The target is an OsmC-like protein.

Target sequence: MNTFEVNLRAKSKRKGFLIESIFPQDSEQKAVLDLQKIMEETCSPEHLLLASINSCLMASFLTAIENSTIQIISFESSSSCTIETIKGTDTITEIMLRPKVVIPYFQNPERVRYILEMSKNSCLILNTLKANIHLDPEVSIELTLISKDEKYDHAEK

Starting minibinder sequence: SGRVERLKAIFRRKLRRLVADRKPGQTNADLVWEAMQFMQDRFGLSDDETNELVLVAREVLAEQ

This is the structural model for those sequences.
Amino acid sequence: MNTFEVNLRAKSKRKGFLIESIFPQDSEQKAVLDLQKIMEETCSPEHLLLASINSCLMASFLTAIENSTIQIISFESSSSCTIETIKGTDTITEIMLRPKVVIPYFQNPERVRYILEMSKNSCLILNTLKANIHLDPEVSIELTLISKDEKYDHAEK
Amino acid sequence: SGRVERLKAIFRRKLRRLVADRKPGQTNADLVWEAMQFMQDRFGLSDDETNELVLVAREVLAEQ
């Protein structure tokens, strides 16, 4: 049984609240988050949700290709969410995933898009959410020569 | 001239046609992949020949 814990404390101060992260003492493998630093930089729960989604998609994708013949040069993940007020309650209704994968010329881009779709479908965090999830991937190519690129990039002298 | 120049000419024509006929959702990666698979399937390419075709791909894509 895998259990994950995150603790957060707010303490009163002269103006507003001081937010403190509380690190669990459990001896099992657990995530240690400095939520105070994260909230100071991002400031919203929506950004934390999107960060977890980006992390989940990236981890799922990189794991799926780790022992495969698929080769990529880089992976970036961006996401956004739409909030609507429904019956007086703010609700996240849409989540857009916009991963960008750069591949070499010898990598089949359709296989990369397929794995991205599978990664989205297998993402634990997305499977828990009621929002509509959309995947709009960008797969781009880097036309690099094996070992000769550095010579040709410089040979314009 | 020989074999490399013929491979480059065939590849250039193939890739230009794919670019001209680009379908919605197709990226440059899709077009180059298709053109390179076409060449590999028909001719078999050495590493040096493949590098020459990559240079041609750079030229064709820059025309856009």
């Amino acid at each position: 049984m895998n259990t994950f814990e995150v603790n957060l404390r707010a303490k009163s101060k002269r103006k507003g609240f001081l937010i403190e992260s509380i690190f669990p003492q459990d001896s099992e493998q657990k995530a240690v988050l400095d939520l105070q630093k994260i909230m100071e930089e991002t400031c919203s729960p929506e950004h934390l949700l999107l960060a977890s989604i980006n992390s989940c998609l990236m981890a799922s994708f990189l794991t799926a290709i780790e022992n495969s013949t698929i080769q990529i040069i880089s992976f970036e993940s961006s996401s956004s969410c739409t909030i609507e007020t429904i019956k007086g309650t703010d609700t996240i209704t849409e989540i857009m995933l916009r991963p960008k994968v750069v591949i070499p010329y010898f990598q089949n881009p359709e296989r990369v898009r397929y794995i991205l779709e599978m990664s989205k479908n297998s993402c634990l965090i997305l499977n828990t959410l009621k929002a509509n999830i959309h995947l709009d991937p960008e797969v781009s190519i880097e036309l690099t020569l094996i070992s000769k690129d550095e010579k040709y990039d410089h040979a314009e002298k | 001239s020989g074999r490399v120049e013929r491979l480059k000419a065939i590849f250039r024509r193939k890739l230009r046609r794919l670019v001209a006929d680009r379908k919605p959702g197709q990226t440059n990666a899709d077009l180059v992949w298709e053109a390179m698979q076409f060449m590999q399937d028909r001719f078999g390419l050495s590493d040096d020949e493949t590098n020459e075709l990559v240079l041609v791909a750079r030229e064709v894509l820059a025309e856009q």

All structures and outcomes here are computed predictions, and none comes from a measurement.

The first design mutates binder Thr50 to Lys in helix 3, where the threonine rests against target Tyr105. Predicted binding is improved, and this design becomes the parent sequence, on which further mutations are made. Lys50 lies against target Ile146 instead. In this model binder Asp47 and Asn51 also meet Ile146, so the gain may come partly from how the helix sits along the target loop.

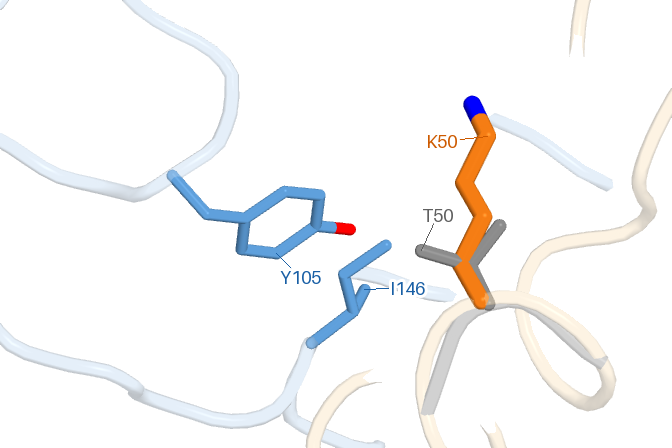
Thr50 to Lys near target Tyr105 and Ile146, with the old binder laid onto the new pose, the old side chain gray, the new one orange and target residues blue. Throughout, dashed lines are the polar contacts of just the one model drawn; only those that persist from model to model count as bonds in the text.

Binder Asn51 to Glu changes a helix 3 residue that touches target Leu145 and Ile146 and hydrogen bonds to the Ile146 backbone. The mutation greatly reduces predicted binding and is dropped. Glu51 contacts target Tyr105 and Leu145, without the hydrogen bond. Binder Lys50 gains contact with Tyr105, while binder Met36, Asp47 and Ala57 lose target Tyr105, Ile146 and Leu143, respectively. Glutamate is longer and lacks the amide's hydrogen bond donor, so it probably cannot anchor the helix in the same way.

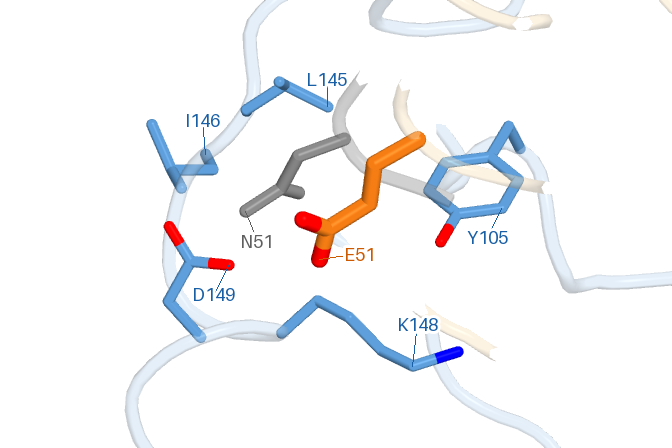
Asn51 to Glu, with target Tyr105, Leu145, Ile146, Lys148 and Asp149.

In binder helix 1, Lys8 to Arg replaces a residue with no lasting target contact. Predicted binding is essentially unchanged, and the parent sequence keeps Lys8. The arginine also finds no stable partner on the target, as might be expected for an exchange of positive residues away from the interface.

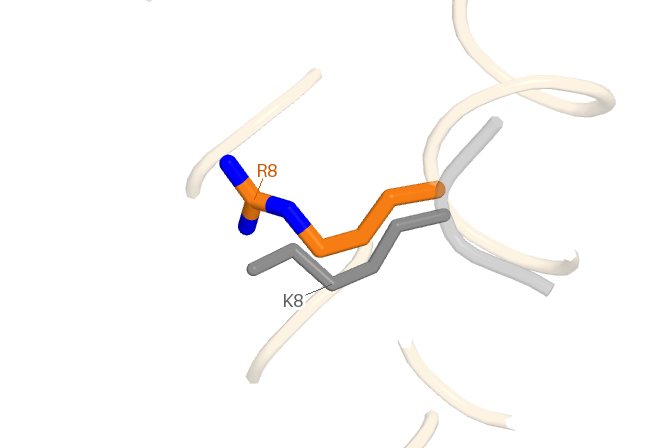
Lys8 to Arg, with no target residue near enough to draw.

The next design combines Arg16 to Glu in binder helix 1 with Arg42 to Glu in helix 2. Neither arginine is in regular contact with the target. Together the mutations improve predicted binding, and both enter the parent sequence. The glutamates do not engage the target either, so contacts do not explain the gain. A shift in overall charge or helix stability is possible, and neither mutation can be credited alone.

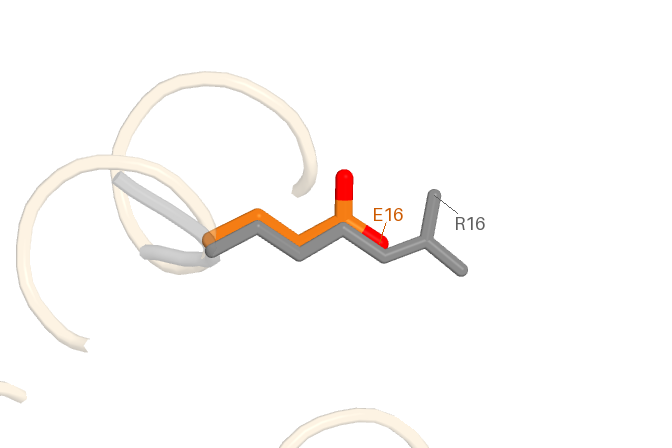
Arg16 to Glu, with no target residue within drawing range.

Binder Met36 to His alters a helix 2 side chain that leans on target Tyr105. Predicted binding is reduced, so Met36 stays. His36 touches both Tyr105 and Phe106 of the target. Reaching another residue is evidently not enough, perhaps because the polar imidazole suits this aromatic patch less well than a nonpolar side chain does.

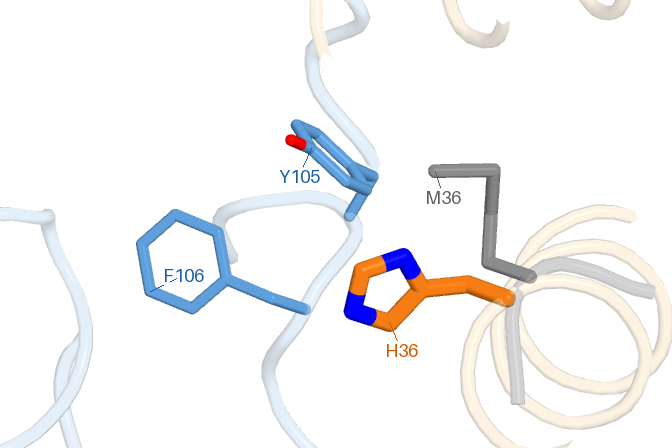
Met36 to His beside target Tyr105 and Phe106.

Also in binder helix 2, Trp33 to Ser replaces an indole that spans target Phe106, Gln107, Asn108 and Pro109. This design has sharply reduced predicted binding and is set aside. The binder can no longer be placed reliably on the target. A small, polar serine probably cannot replace the broad surface that tryptophan lays over this stretch.

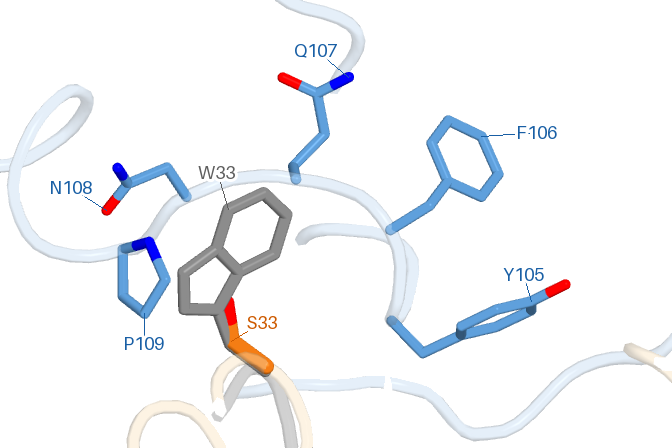
Trp33 to Ser, with the target segment from Tyr105 to Pro109.

Binder Leu55 to Ala shortens a helix 3 side chain that sits against target Leu145. The result is reduced predicted binding, and the leucine is retained. Ala55 makes no consistent target contact, which suggests that a methyl group is too short to maintain the hydrophobic pairing.

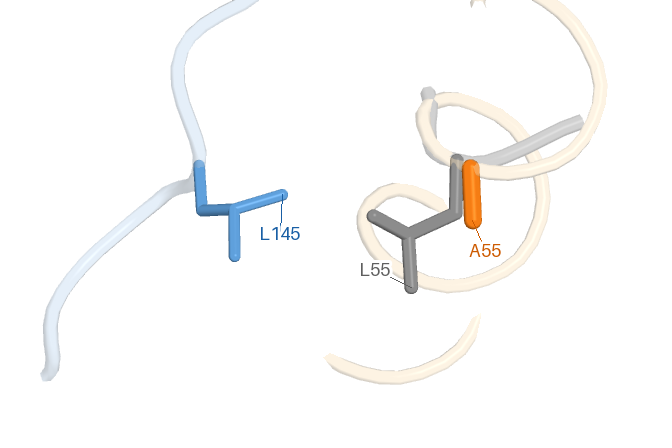
Leu55 to Ala next to target Leu145.

Two binder mutations come together in the next design, Asp30 to Gln and Asn51 to Leu. Asp30, in helix 2, forms a salt bridge with target Arg113 and lies near the like charge of target Glu110. Asn51 contacts target Leu145 and Ile146, with its hydrogen bond to the latter's backbone. Predicted binding is greatly reduced, and neither mutation is kept. No dependable bound arrangement emerges. Glutamine gives up the charge and leucine the hydrogen bonding group, which may outweigh any relief of repulsion from Glu110, though their separate effects are unknown.

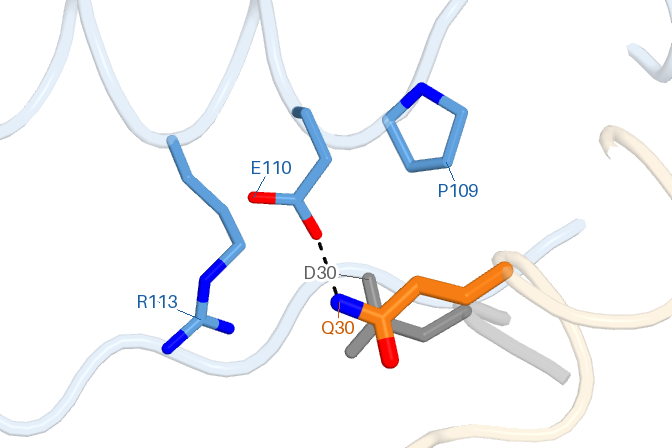
Asp30 to Gln, with target Pro109, Glu110 and Arg113.

Binder Val32, in helix 2, nestles against Ile141 on a target strand. Mutating Val32 to Glu strongly reduces predicted binding, leaving the parent sequence as it is. The binder's position on the target becomes uncertain. The likely cost is that of pressing a carboxylate, which prefers water, against a hydrophobic side chain.

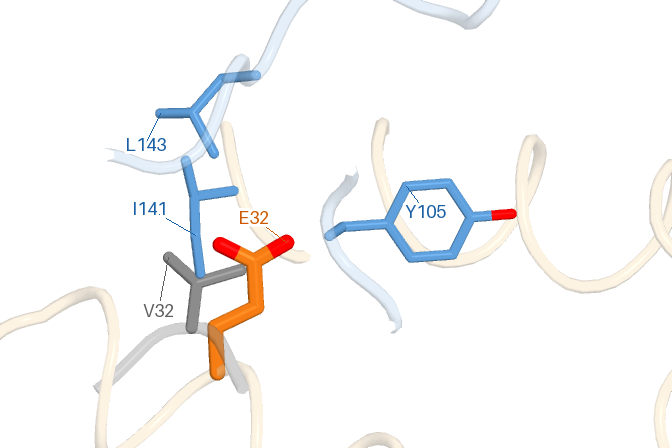
Val32 to Glu among target Tyr105, Ile141 and Leu143.

Near the end of binder helix 3, Leu61 to His changes a residue that only grazes target Leu143. Predicted binding is reduced, and Leu61 remains. His61 brushes the same residue just as lightly, so the contacts offer no explanation. Histidine's weaker preference for helices may contribute.

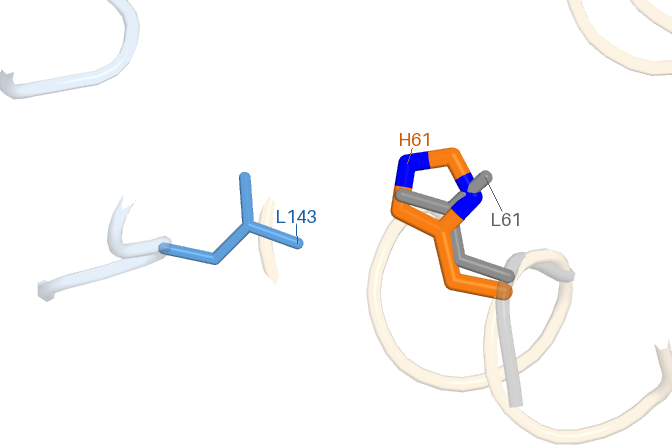
Leu61 to His near target Leu143.

Binder Lys50 to Thr restores the starting residue at a position where the lysine, in the current parent sequence, only skims target Tyr105 and Ile146. The reversal reduces predicted binding, so Lys50 is kept. Thr50 again settles against Tyr105. This agrees with the first design, although such light contacts suggest that lysine's advantage involves something beyond packing, possibly its charge or its greater tendency to form a helix.

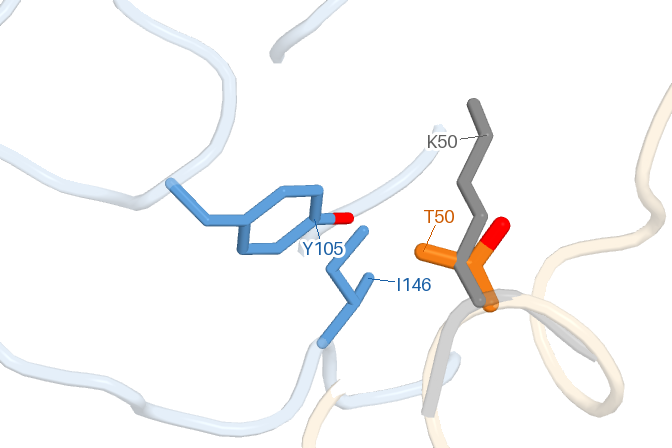
Lys50 to Thr, with target Tyr105 and Ile146.

Binder Asn51 to Val puts a branched, nonpolar residue in place of the amide that meets target Leu145 and bonds to the backbone of target Ile146. Predicted binding is much reduced, and the design is discarded. Val51 makes only glancing contact with target Tyr105 and Leu145. Binder Asp47, Val54 and Ala57 also lose target Ile146, Leu145 and Leu143, respectively. As with glutamate, the losses spread along helix 3, supporting the idea that the asparagine holds it in register.

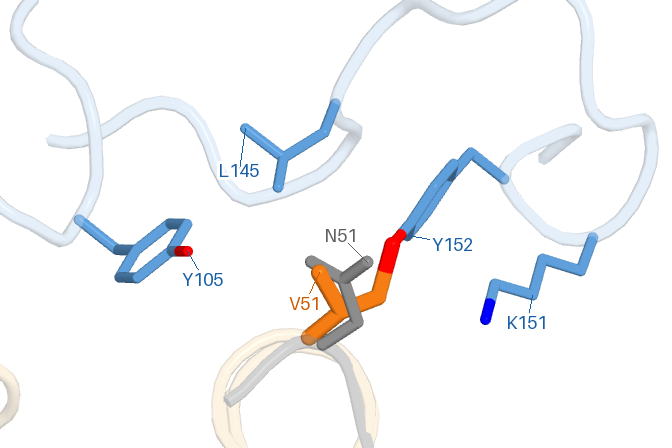
Asn51 to Val, with the old binder laid onto the new pose and target Tyr105, Leu145, Lys151 and Tyr152 drawn.

Arg58 to Trp changes a residue of binder helix 3 that lies along target Leu143 and hydrogen bonds to its backbone. Here predicted binding is reduced by a wide margin, and the arginine stays. Trp58 still touches Leu143, but the hydrogen bond is gone. The rigid indole probably cannot present a donor to the backbone as the long, flexible arginine does.

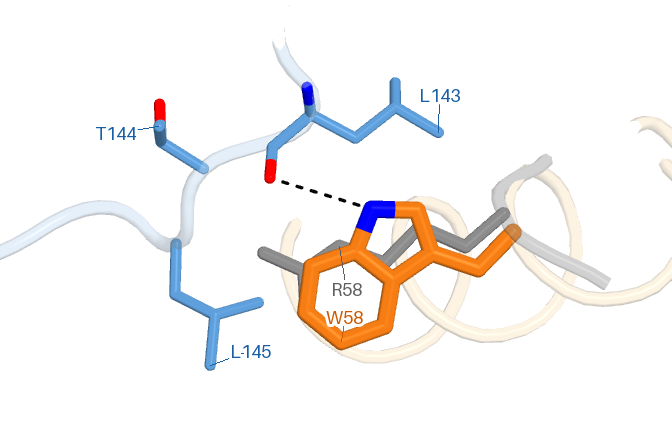
Arg58 to Trp beside target Leu143, Thr144 and Leu145.

Another design pairs binder Trp33 to Gln with Arg58 to His. The tryptophan covers target Phe106 through Pro109, while the arginine contacts target Leu143 and bonds to its backbone. The pair severely reduces predicted binding and is not carried forward. The modelled complex is too uncertain for contacts to be assigned. Both positions are sensitive to the earlier single mutations, so either or both could be responsible.

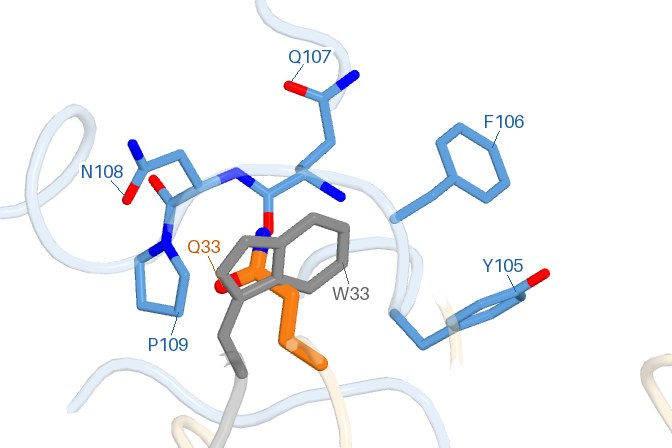
Trp33 to Gln, with target Tyr105, Phe106, Gln107, Asn108 and Pro109.

Binder Met36 to Phe returns to the helix 2 residue that rests on target Tyr105. Predicted binding is improved, and Phe36 joins the parent sequence. Its partner is still Tyr105, so the gain probably reflects a better fit between a flat, nonpolar ring and the tyrosine. Since histidine is also aromatic yet fares worse than methionine, hydrophobic character seems to matter along with shape.

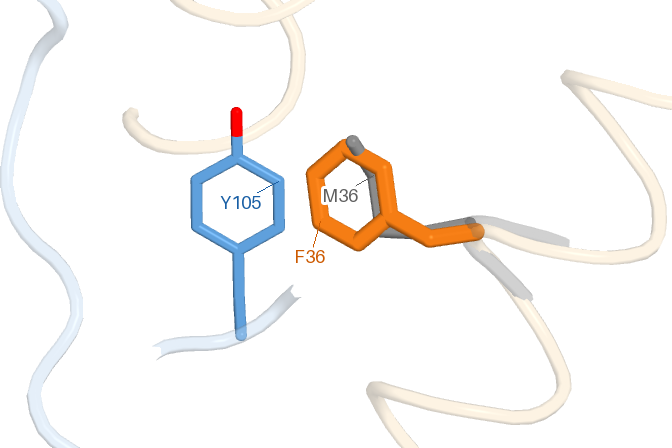
Met36 to Phe next to target Tyr105.

Binder Asp30 to Ile and Asn51 to Ile are made together. Asp30 pairs with target Arg113, and Asn51 holds its contacts with target Leu145 and Ile146, including the backbone hydrogen bond. With both isoleucines, predicted binding is greatly reduced, and the parent sequence stands. Ile30 rests on target Pro109 with no salt bridge, while Ile51 keeps only Leu145. Binder Lys50 gains target Tyr105 and binder Arg58 gains Leu145, but binder Asp47 loses Ile146. The new packing apparently cannot replace the polar interactions. Given the other mutations of Asn51, that change could account for the loss by itself, leaving the importance of Asp30 unresolved.

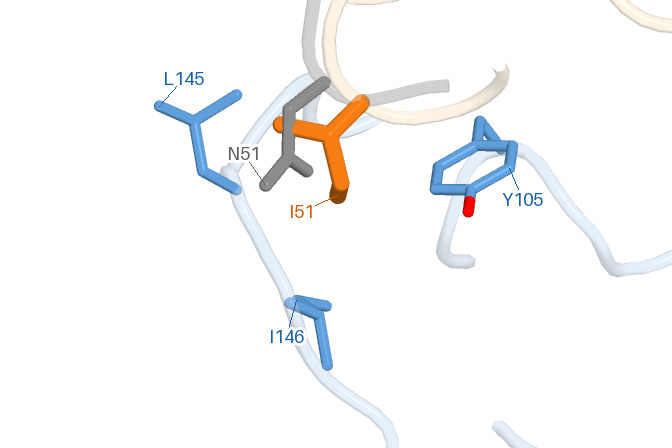
Asn51 to Ile, with target Tyr105, Leu145 and Ile146.

The best design overall carries Arg16 to Glu, Met36 to Phe, Arg42 to Glu and Thr50 to Lys. Its predicted binding is greatly improved over the start, and its interface is modelled with confidence.

Final sequence: SGRVERLKAIFRRKLERLVADRKPGQTNADLVWEAFQFMQDEFGLSDDEKNELVLVAREVLAEQ

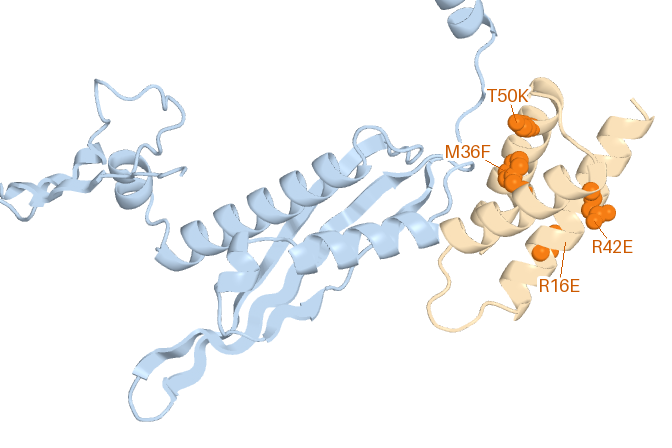
The whole final complex, with the target pale blue, the binder pale orange and side chains that differ from the start as orange spheres.

Against this target, the predictions favor hydrophobic packing combined with hydrogen bonds to a loop backbone. On binder helix 2, they favor nonpolar Val32 against target Ile141, the large ring of Trp33 across target Phe106 to Pro109, and Phe36 on target Tyr105. On helix 3, they favor Asn51 and Arg58 bonding to the backbone of target Ile146 and Leu143, respectively, with Leu55 long enough to reach target Leu145. Lysine is preferred to threonine at binder position 50, and leucine to histidine at 61. Away from the interface, binder Glu16 and Glu42 are favored as a pair.

The final model also has packing by binder Ala29, Asp47, Val54 and Ala57, and salt bridges from binder Asp30 and Asp48 to target Arg113 and Lys148, respectively, though none of these residues is tested alone. In the binder, the predictions argue against a negative charge at 32, smaller polar residues at 33, histidine at 36, a shortened side chain at 55, and any exchange that gives up the backbone hydrogen bond at 51 or 58, even when the new residue still touches the target.